An arginine on a helix of the target, a DUF507 domain-containing protein from Bradymonadaceae, sits amid a cluster of side chains from our starting nanobody. Every structure here is predicted, and every effect on binding is a computational judgement of the modelled interface, not a measurement.

Target: MRLYKGQVPVVAAEITRSLIASGDLEVEDANIVEVERDIESVLNEYIRLDRELNSEAREIQSDQGGGFGRIKTRLAKQKGVEDLKDDPVGFIIAQLIDIFFHSNFVEEVYADDREMRTKLKPMLEKYMKVQEQLDSEVRDKIKNLTEGSRDWDVEYQKAMERIKRTKNLE

Starting nanobody: EVKLVESGGGLVQPGGSLRLSCAASGSDEIFIFMGWYRQTPGKQRDLVADIFDNGGTIYGDSVKGRFTISRDNTKNTVYLQMNSLKPEDTAVYYCYGLLAFSGKYWGQGTQVTVSS

Predicted starting complex, target first:
């Protein structure tokens, strides 16, 4: 799962407005934009942390060898953010719930943690599963090629890069 | 290319009514939500109303009970019925919409003037 920087404003807008419309957050009209910015800050911090973790894991792999995924998991544990790798949606939801209770711009939170997670999870997964959705679309377009062939790898990469540019994904 | 085109603005007397329309074109995606903002000179855009693809709505406090937002997904169009209009409703009204993968879109705005 992956969150792209270009998605951040869209995700923040959907979460803010959906939770207000459902009655789970009470926010004054003048402060709706500020709550969107609070959510954007959580999402941008997640992206920043994930990029830093990836960069450090690449350096260790280059210097010491080993599997990237295993190195990243170990680094996440050392930094106290192990859910960032293993359950990125759950990690973000925890940060969102925290900011809702501490933001000066949220008047009241009416949903409990369980209700909030149930609502936030599908909204986040819709955006963070973009790679899986694009993968399915590309595979359908090139299904006449044998997966694992050189031609398949080349056409897959070309189609994926084209779609990402069109959708403003990093 | 996604476009939002507003229509229905104009001059109306206090207590009158006006109906705005915003037609979306250039995308096969369904908007997560569409809505209206308004802006007076020198101020930020204020939320007027949102409507979600599932029918959920948000109204700004100053328009609750007077304005009704609706949408027709088959025409990719959102409507704002404005009743009991007041001089303070005078503004440029902007349509906007959110697409999950293509982002936020704004119309060019339509002027609403409430004056004797």
């Amino acid at each position: 799962m992956r969150l792209y920087k270009g998605q951040v404003p869209v995700v923040a807008a959907e979460i803010t407005r959906s939770l207000i419309a459902s009655g789970d957050l009470e926010v004054e009209d003048a402060n709706i934009v500020e709550v969107e910015r609070d959510i954007e800050s959580v999402l941008n911090e997640y992206i920043r942390l994930d990029r830093e973790l990836n960069s450090e894991a690449r350096e260790i792999q280059s210097d010491q060898g080993g599997g990237f995924g295993r190195i990243k998991t170990r680094l996440a544990k050392q930094k106290g953010v192990e859910d960032l790798k293993d359950d990125p949606v759950g990690f973000i939801i925890a940060q969102l719930i925290d900011i809702f209770f501490h933001s000066n711009f949220v008047e009241e939170v009416y949903a409990d943690d369980r209700e909030m997670r149930t609502k936030l999870k599908p909204m986040l997964e819709k955006y963070m599963k973009v790679q899986e959705q694009l993968d399915s679309e590309v595979r359908d377009k090139i299904k006449n090629l044998t997966e694992g062939s050189r031609d398949w790898d080349v056409e897959y990469q070309k189609a994926m890069e084209r779609i990402k540019r069109t959708k403003n994904l990093e | 290319e996604v476009k939002l085109v507003e229509s229905g603005g104009g001059l109306v007397q206090p207590g009158g009514s006006l109906r705005l329309s915003c037609a979306a074109s250039g995308s096969d995606e369904i908007f997560i939500f569409m809505g209206w903002y308004r802006q007076t000179p020198g101020k930020q855009r204020d939320l007027v109303a949102d409507i979600f693809d599932n029918g959920g709505t948000i109204y700004g406090d100053s328009v609750k009970g007077r304005f009704t937002i609706s949408r027709d997904n088959t025409k990719n169009t959102v409507y704002l019925q404005m009743n009991s209009l007041k001089p303070e409703d005078t503004a440029v009204y902007y349509c906007y919409g959110l697409l999950a993968f293509s982002g936020k879109y704004w119309g060019q705005g339509t002027q609403v003037t409430v004056s004797s």

Numbering runs sequentially along each chain, not by an antibody scheme. That arginine is target Arg17, surrounded by binder Phe33, Tyr37, Asp50, Phe52, Ile58 and Tyr96. Each mutant carries swaps in the binder and is compared with the parent, the best design so far.

Problem: Asp50, in the CDR2 loop, forms a salt bridge with target Arg17. What's Asp50Asn likely to do to binding?

Solution: Likely enhance it, and this mutant becomes the parent. Neutral Asn50 only grazes the arginine, so the contacts don't explain the gain.

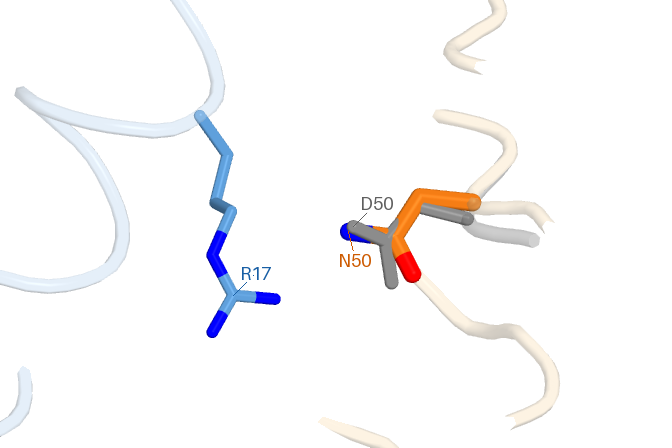
Asp50Asn beside target Arg17, with the old side chain gray, the new one orange and the target blue. In every panel, a dashed line is a polar contact in that particular model; a bond that most other predictions lack is treated as absent in the text.

Problem: Phe33, in CDR1, rests against target Arg17. Would a Phe33Tyr mutant lose grip?

Solution: Yes, its predicted grip loosens sharply, and it finds no reliable pose. The added hydroxyl may be hard to accommodate beside the helix.

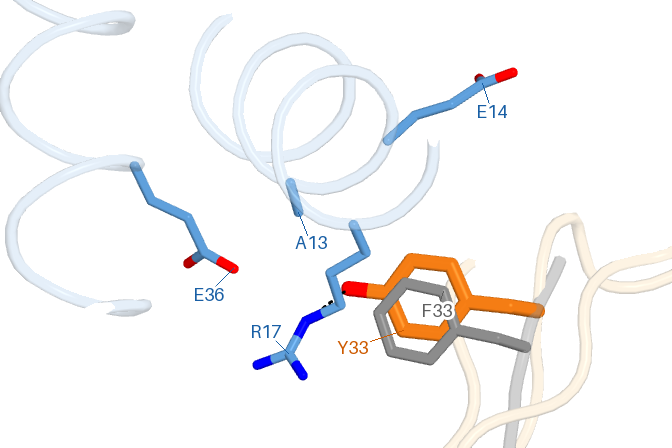
Phe33Tyr with target Ala13, Glu14, Arg17 and Glu36.

Problem: Phe33 meets target Arg17, while Lys104 in CDR3 touches target Pro9 and pairs with target Glu36. Would Phe33Ile with Lys104Tyr improve our hit?

Solution: No, a large predicted setback, with no trustworthy placement. Losing either the flat ring or the salt bridge could be responsible.

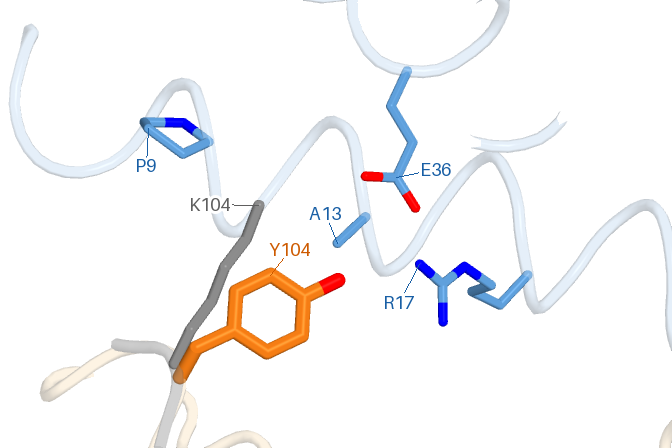
Lys104Tyr overlaid on the parent's pose, near target Pro9 and Glu36.

Problem: Phe52 in CDR2 covers target Arg17, Ser18 and Ala21, and Phe101 in CDR3 leans on target Val130. What are Phe52Tyr and Phe101Met likely to do together?

Solution: Likely diminish binding greatly. The pose is uncertain, leaving both the hydroxyl at 52 and the missing ring at 101 as suspects.

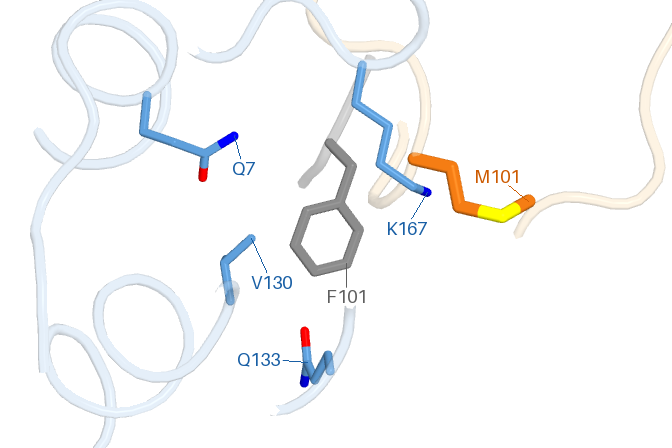
Phe101Met overlaid on the parent's pose, near target Val130 and Lys167.

Problem: Asn50 brushes target Arg17, while Tyr59 in CDR2 has no lasting target contact. Would Asn50Asp with Tyr59Pro loosen the grip?

Solution: Yes, it is expected to loosen, and no clear pose emerges. That fits the earlier preference for Asn50, though proline could also distort the backbone.

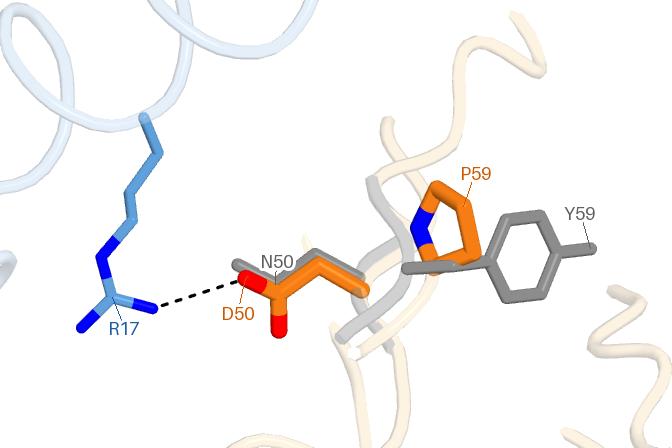
Asn50Asp and Tyr59Pro with target Arg17.

Problem: Asn50 still sits just within reach of target Arg17. Would trading the parent for Asn50Ile be an improvement?

Solution: No, a predicted setback, without a dependable pose. A branched, greasy side chain may be a poor neighbour for the arginine's charged tip.

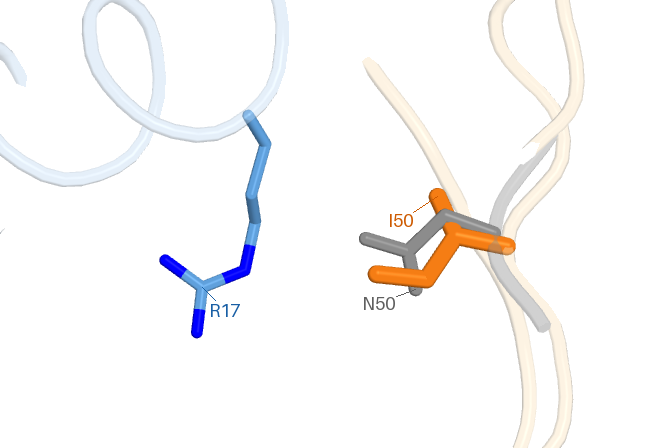
Asn50Ile beside target Arg17.

Problem: Phe52 lies across target Arg17, Ser18 and Ala21, and Phe101 meets target Val130. What's Phe52Leu with Phe101Tyr likely to do?

Solution: Likely enhance binding, and both swaps carry forward. Leu52 keeps target Arg17 and Ser18, Tyr101 adds target Leu169, and binder Asn50 now hydrogen-bonds to the arginine. Binder Leu98 and Lys104 lose some packing. The smaller leucine may let the arginine settle differently, but neither swap can be credited alone.

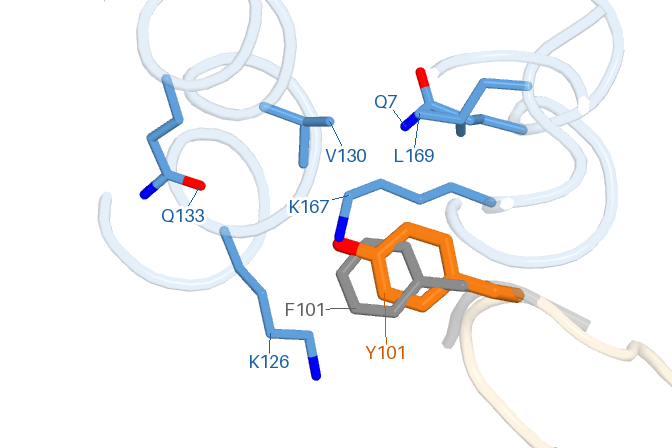
Phe101Tyr with target Lys126, Val130, Lys167 and Leu169.

Problem: In this parent, Phe33 touches target Ala13 as well as Arg17. Would Phe33Tyr lose grip here?

Solution: Yes, the modelled grip loosens. Tyr33 keeps both contacts, so they don't explain the loss, though burying a hydroxyl may carry a cost.

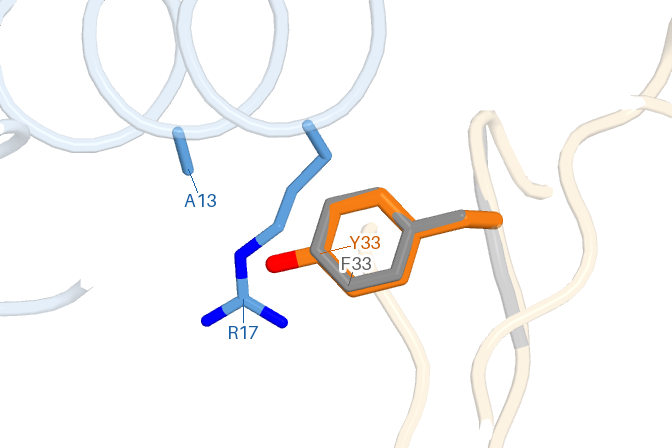
Phe33Tyr with target Ala13 and Arg17.

Problem: Phe33 sits against target Ala13 and Arg17, and Tyr101 against target Val130 and Leu169. Would Phe33Trp with Tyr101Trp improve our hit?

Solution: No, a major computed setback, with no convincing pose. Tryptophan's double ring may be too bulky at either position.

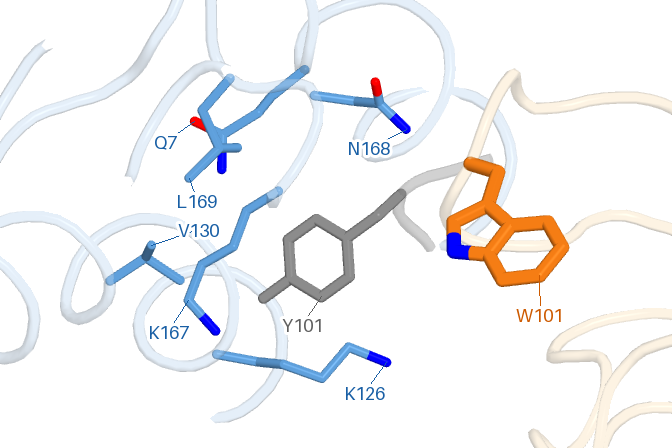
Tyr101Trp overlaid on the parent's pose, near target Val130 and Leu169.

Problem: Ala100 in CDR3 nestles against target Tyr127. What's Ala100Glu likely to do to binding?

Solution: Likely diminish it severely. The placement is unresolved, and perhaps this parent cannot position a longer, charged side chain where a methyl group fits.

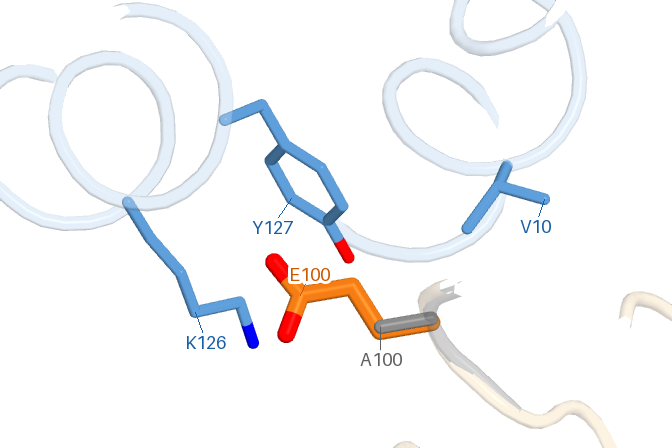
Ala100Glu overlaid on the parent's pose, near target Val10, Lys126 and Tyr127.

Problem: Binder Ile32 in CDR1 contacts target Glu14, and Leu99 in CDR3 skims target Val10. Would Ile32Tyr with Leu99Asn lose grip?

Solution: Yes, the predicted grip is far looser and the pose unreliable. Extra bulk at 32 or lost hydrophobic support at 99 could unsettle the loops.

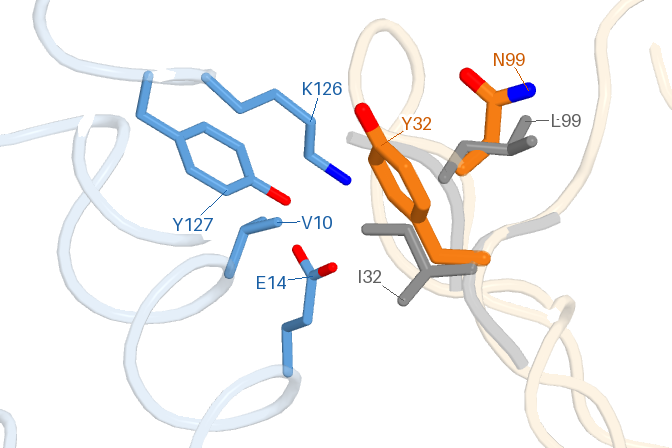
Ile32Tyr and Leu99Asn overlaid on the parent's pose, near target Val10 and Glu14.

Problem: Ile58 in CDR2 fits against target Arg17, Ile20 and Ala21. Would Ile58Tyr improve on the parent?

Solution: No, a large predicted setback, with no settled pose. This mostly nonpolar patch probably suits a compact branched side chain better than a long ring.

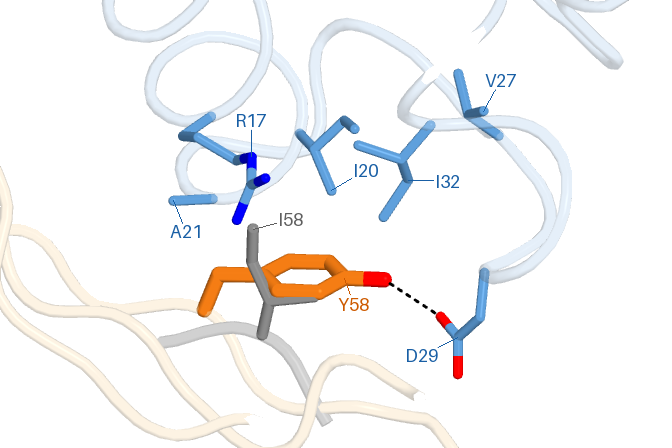
Ile58Tyr with target Arg17, Ile20 and Ala21.

Problem: Asn50 hydrogen-bonds to target Arg17, and Ala100 touches target Tyr127. What's Asn50Asp with Ala100Glu likely to do?

Solution: Likely enhance binding, making this the new parent. Asp50 restores the salt bridge, and Glu100 lies against target Tyr127. Binder Leu52, Leu98 and Lys104 regain target Ala21, Ala13 and Glu36, respectively. Ala100Glu alone fares badly on the same parent, so Asp50 makes the difference here, perhaps by anchoring a pose that accommodates the glutamate.

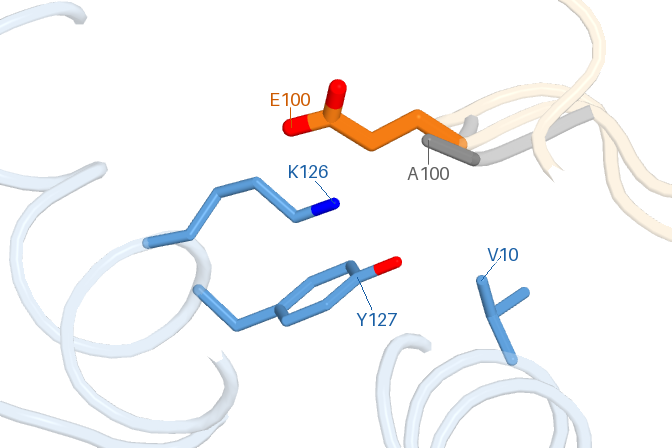
Ala100Glu with target Val10, Lys126 and Tyr127.

Problem: Binder Ile32 rests on target Glu14, and Thr57 in CDR2 just reaches target Ala21. Would Ile32Met with Thr57Leu loosen the grip?

Solution: Yes, a steep loss is predicted. Both contacts persist and offer no explanation. Each swap removes a branch next to the backbone, which might matter for loop shape.

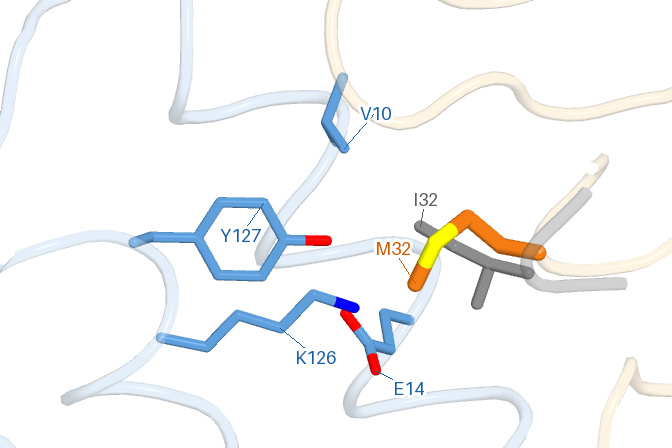
Ile32Met with target Val10 and Glu14.

Problem: Ile58 meets target Arg17, Ile20 and Ala21, while Leu98 in CDR3 covers target Val10 and Ala13. Would Ile58Val with Leu98Glu improve our hit?

Solution: No, a heavy computed setback, with the placement in doubt. A charge facing those nonpolar residues is probably costly, and the shorter valine may also give up packing.

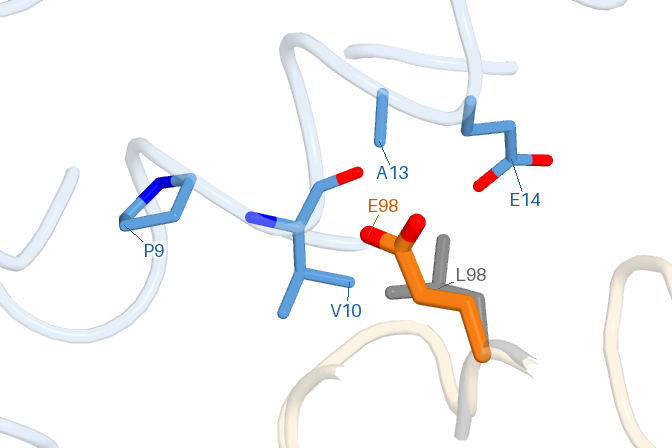
Leu98Glu overlaid on the parent's pose, near target Val10, Ala13 and Glu14.

Problem: Binder Glu29 in CDR1 has no stable target contact. Tyr101 touches target Val130 and Lys167 and makes a backbone hydrogen bond with target Asn168. What's Glu29Asp with Tyr101Phe likely to do?

Solution: Likely enhance binding, and both swaps join the parent. Binder Asp29 still lacks a steady partner. Phe101 adds packing with target Lys126 and Tyr127, plus a backbone hydrogen bond to the latter. Binder Glu100 leaves that tyrosine for a salt bridge with target Lys126, and binder Ser102 gains a backbone hydrogen bond to target Asn168. CDR3 seems better seated, though either swap could be the cause.

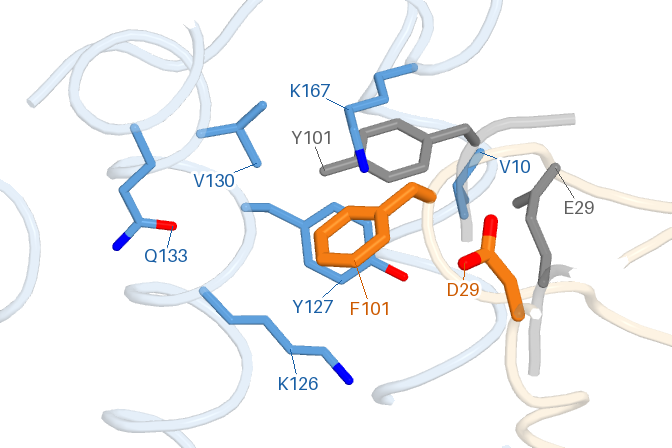
Tyr101Phe and Glu29Asp with target Lys126, Tyr127, Val130 and Lys167.

Problem: Phe101 now sits among target Lys126, Tyr127, Val130 and Lys167, with backbone hydrogen bonds to target Tyr127 and Asn168. Would Phe101Tyr alone lose grip?

Solution: No, the predicted grip stays about the same, and the parent stays. Tyr101 makes the same contacts, so the hydroxyl seems unimportant here. That points to binder Asp29 as an indirect contributor to the previous gain.

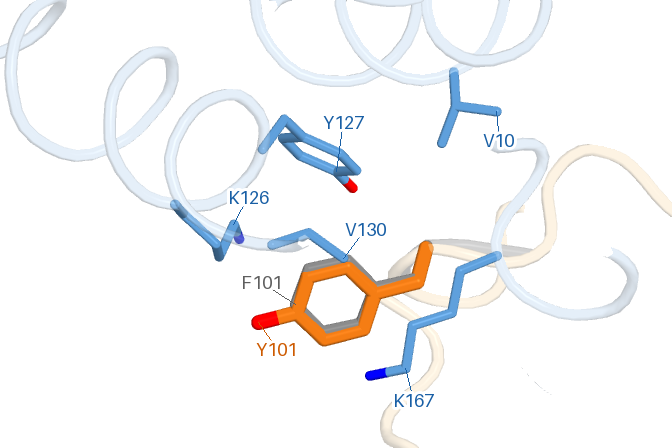
Phe101Tyr with target Lys126, Tyr127, Val130 and Lys167.

Problem: Gly56 in CDR2 lightly touches target Ala21, and Ile58 presses on target Arg17, Ile20 and Ala21. Would Gly56Gln with Ile58Trp improve on the parent?

Solution: No, a large predicted setback. Gln56 only brushes target Ala21 and Ser22. Trp58 keeps target Ile20 but trades its other partners for target Asp29 and Ile32. Binder Tyr37 and Leu52 lose their hold on the arginine, and binder Phe101 loses its hydrogen bond to target Tyr127. The big ring may shift the interface, though Gln56 could share the blame.

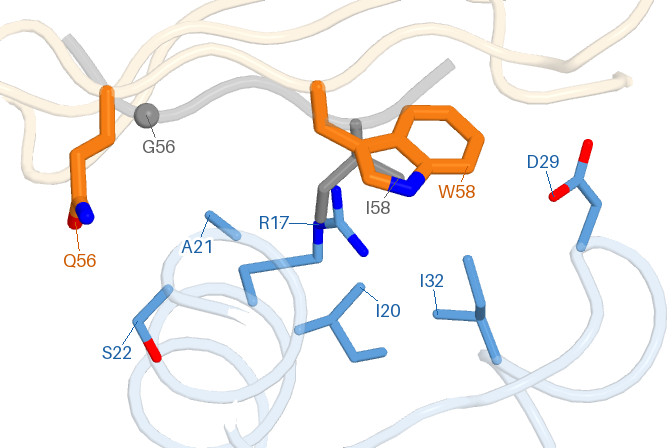
Ile58Trp and Gly56Gln with target Arg17, Ile20, Ala21, Ser22, Asp29 and Ile32.

The best design overall is the mutant made by Glu29Asp with Tyr101Phe. It is predicted to bind far better than the start, from which it differs only by Glu29Asp, Phe52Leu and Ala100Glu.

Final nanobody: EVKLVESGGGLVQPGGSLRLSCAASGSDDIFIFMGWYRQTPGKQRDLVADILDNGGTIYGDSVKGRFTISRDNTKNTVYLQMNSLKPEDTAVYYCYGLLEFSGKYWGQGTQVTVSS

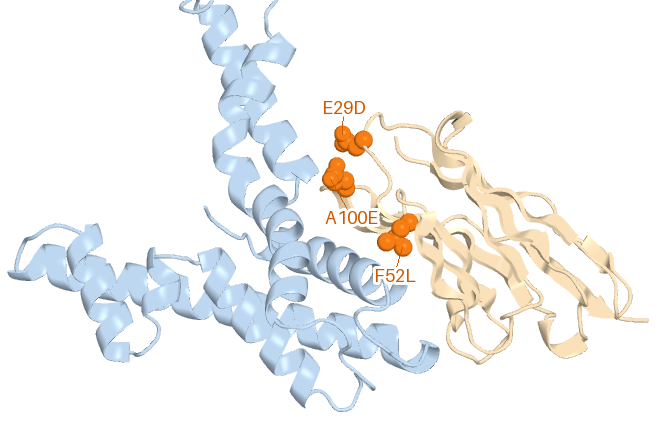
The final complex, with the target pale blue, the binder pale orange and side chains that differ from the start as orange spheres.

So what does this target want? The predictions favor a close-fitting collar around its Arg17: binder Phe33 and Ile58 for packing, Tyr37 for a hydrogen bond and a small polar residue at 50. Asparagine is preferred there in the starting design, but aspartate once Glu100 is present, so those positions are best judged together. Leucine fits at 52, though it is never tested alone.

In CDR3, the favored design sets Leu98 against target Val10 and Ala13, with phenylalanine or tyrosine at 101 against target Val130 and its neighbours. Binder Glu100 and Lys104 supply opposite charges for target Lys126 and Glu36.

The predictions argue against tyrosine at binder positions 33 and 58, isoleucine at 50, and Glu100 without Asp50. Less certainly, since these swaps come in pairs, they also discourage tryptophan at 33, 58 or 101, a charge at 98, and replacing binder Ile32.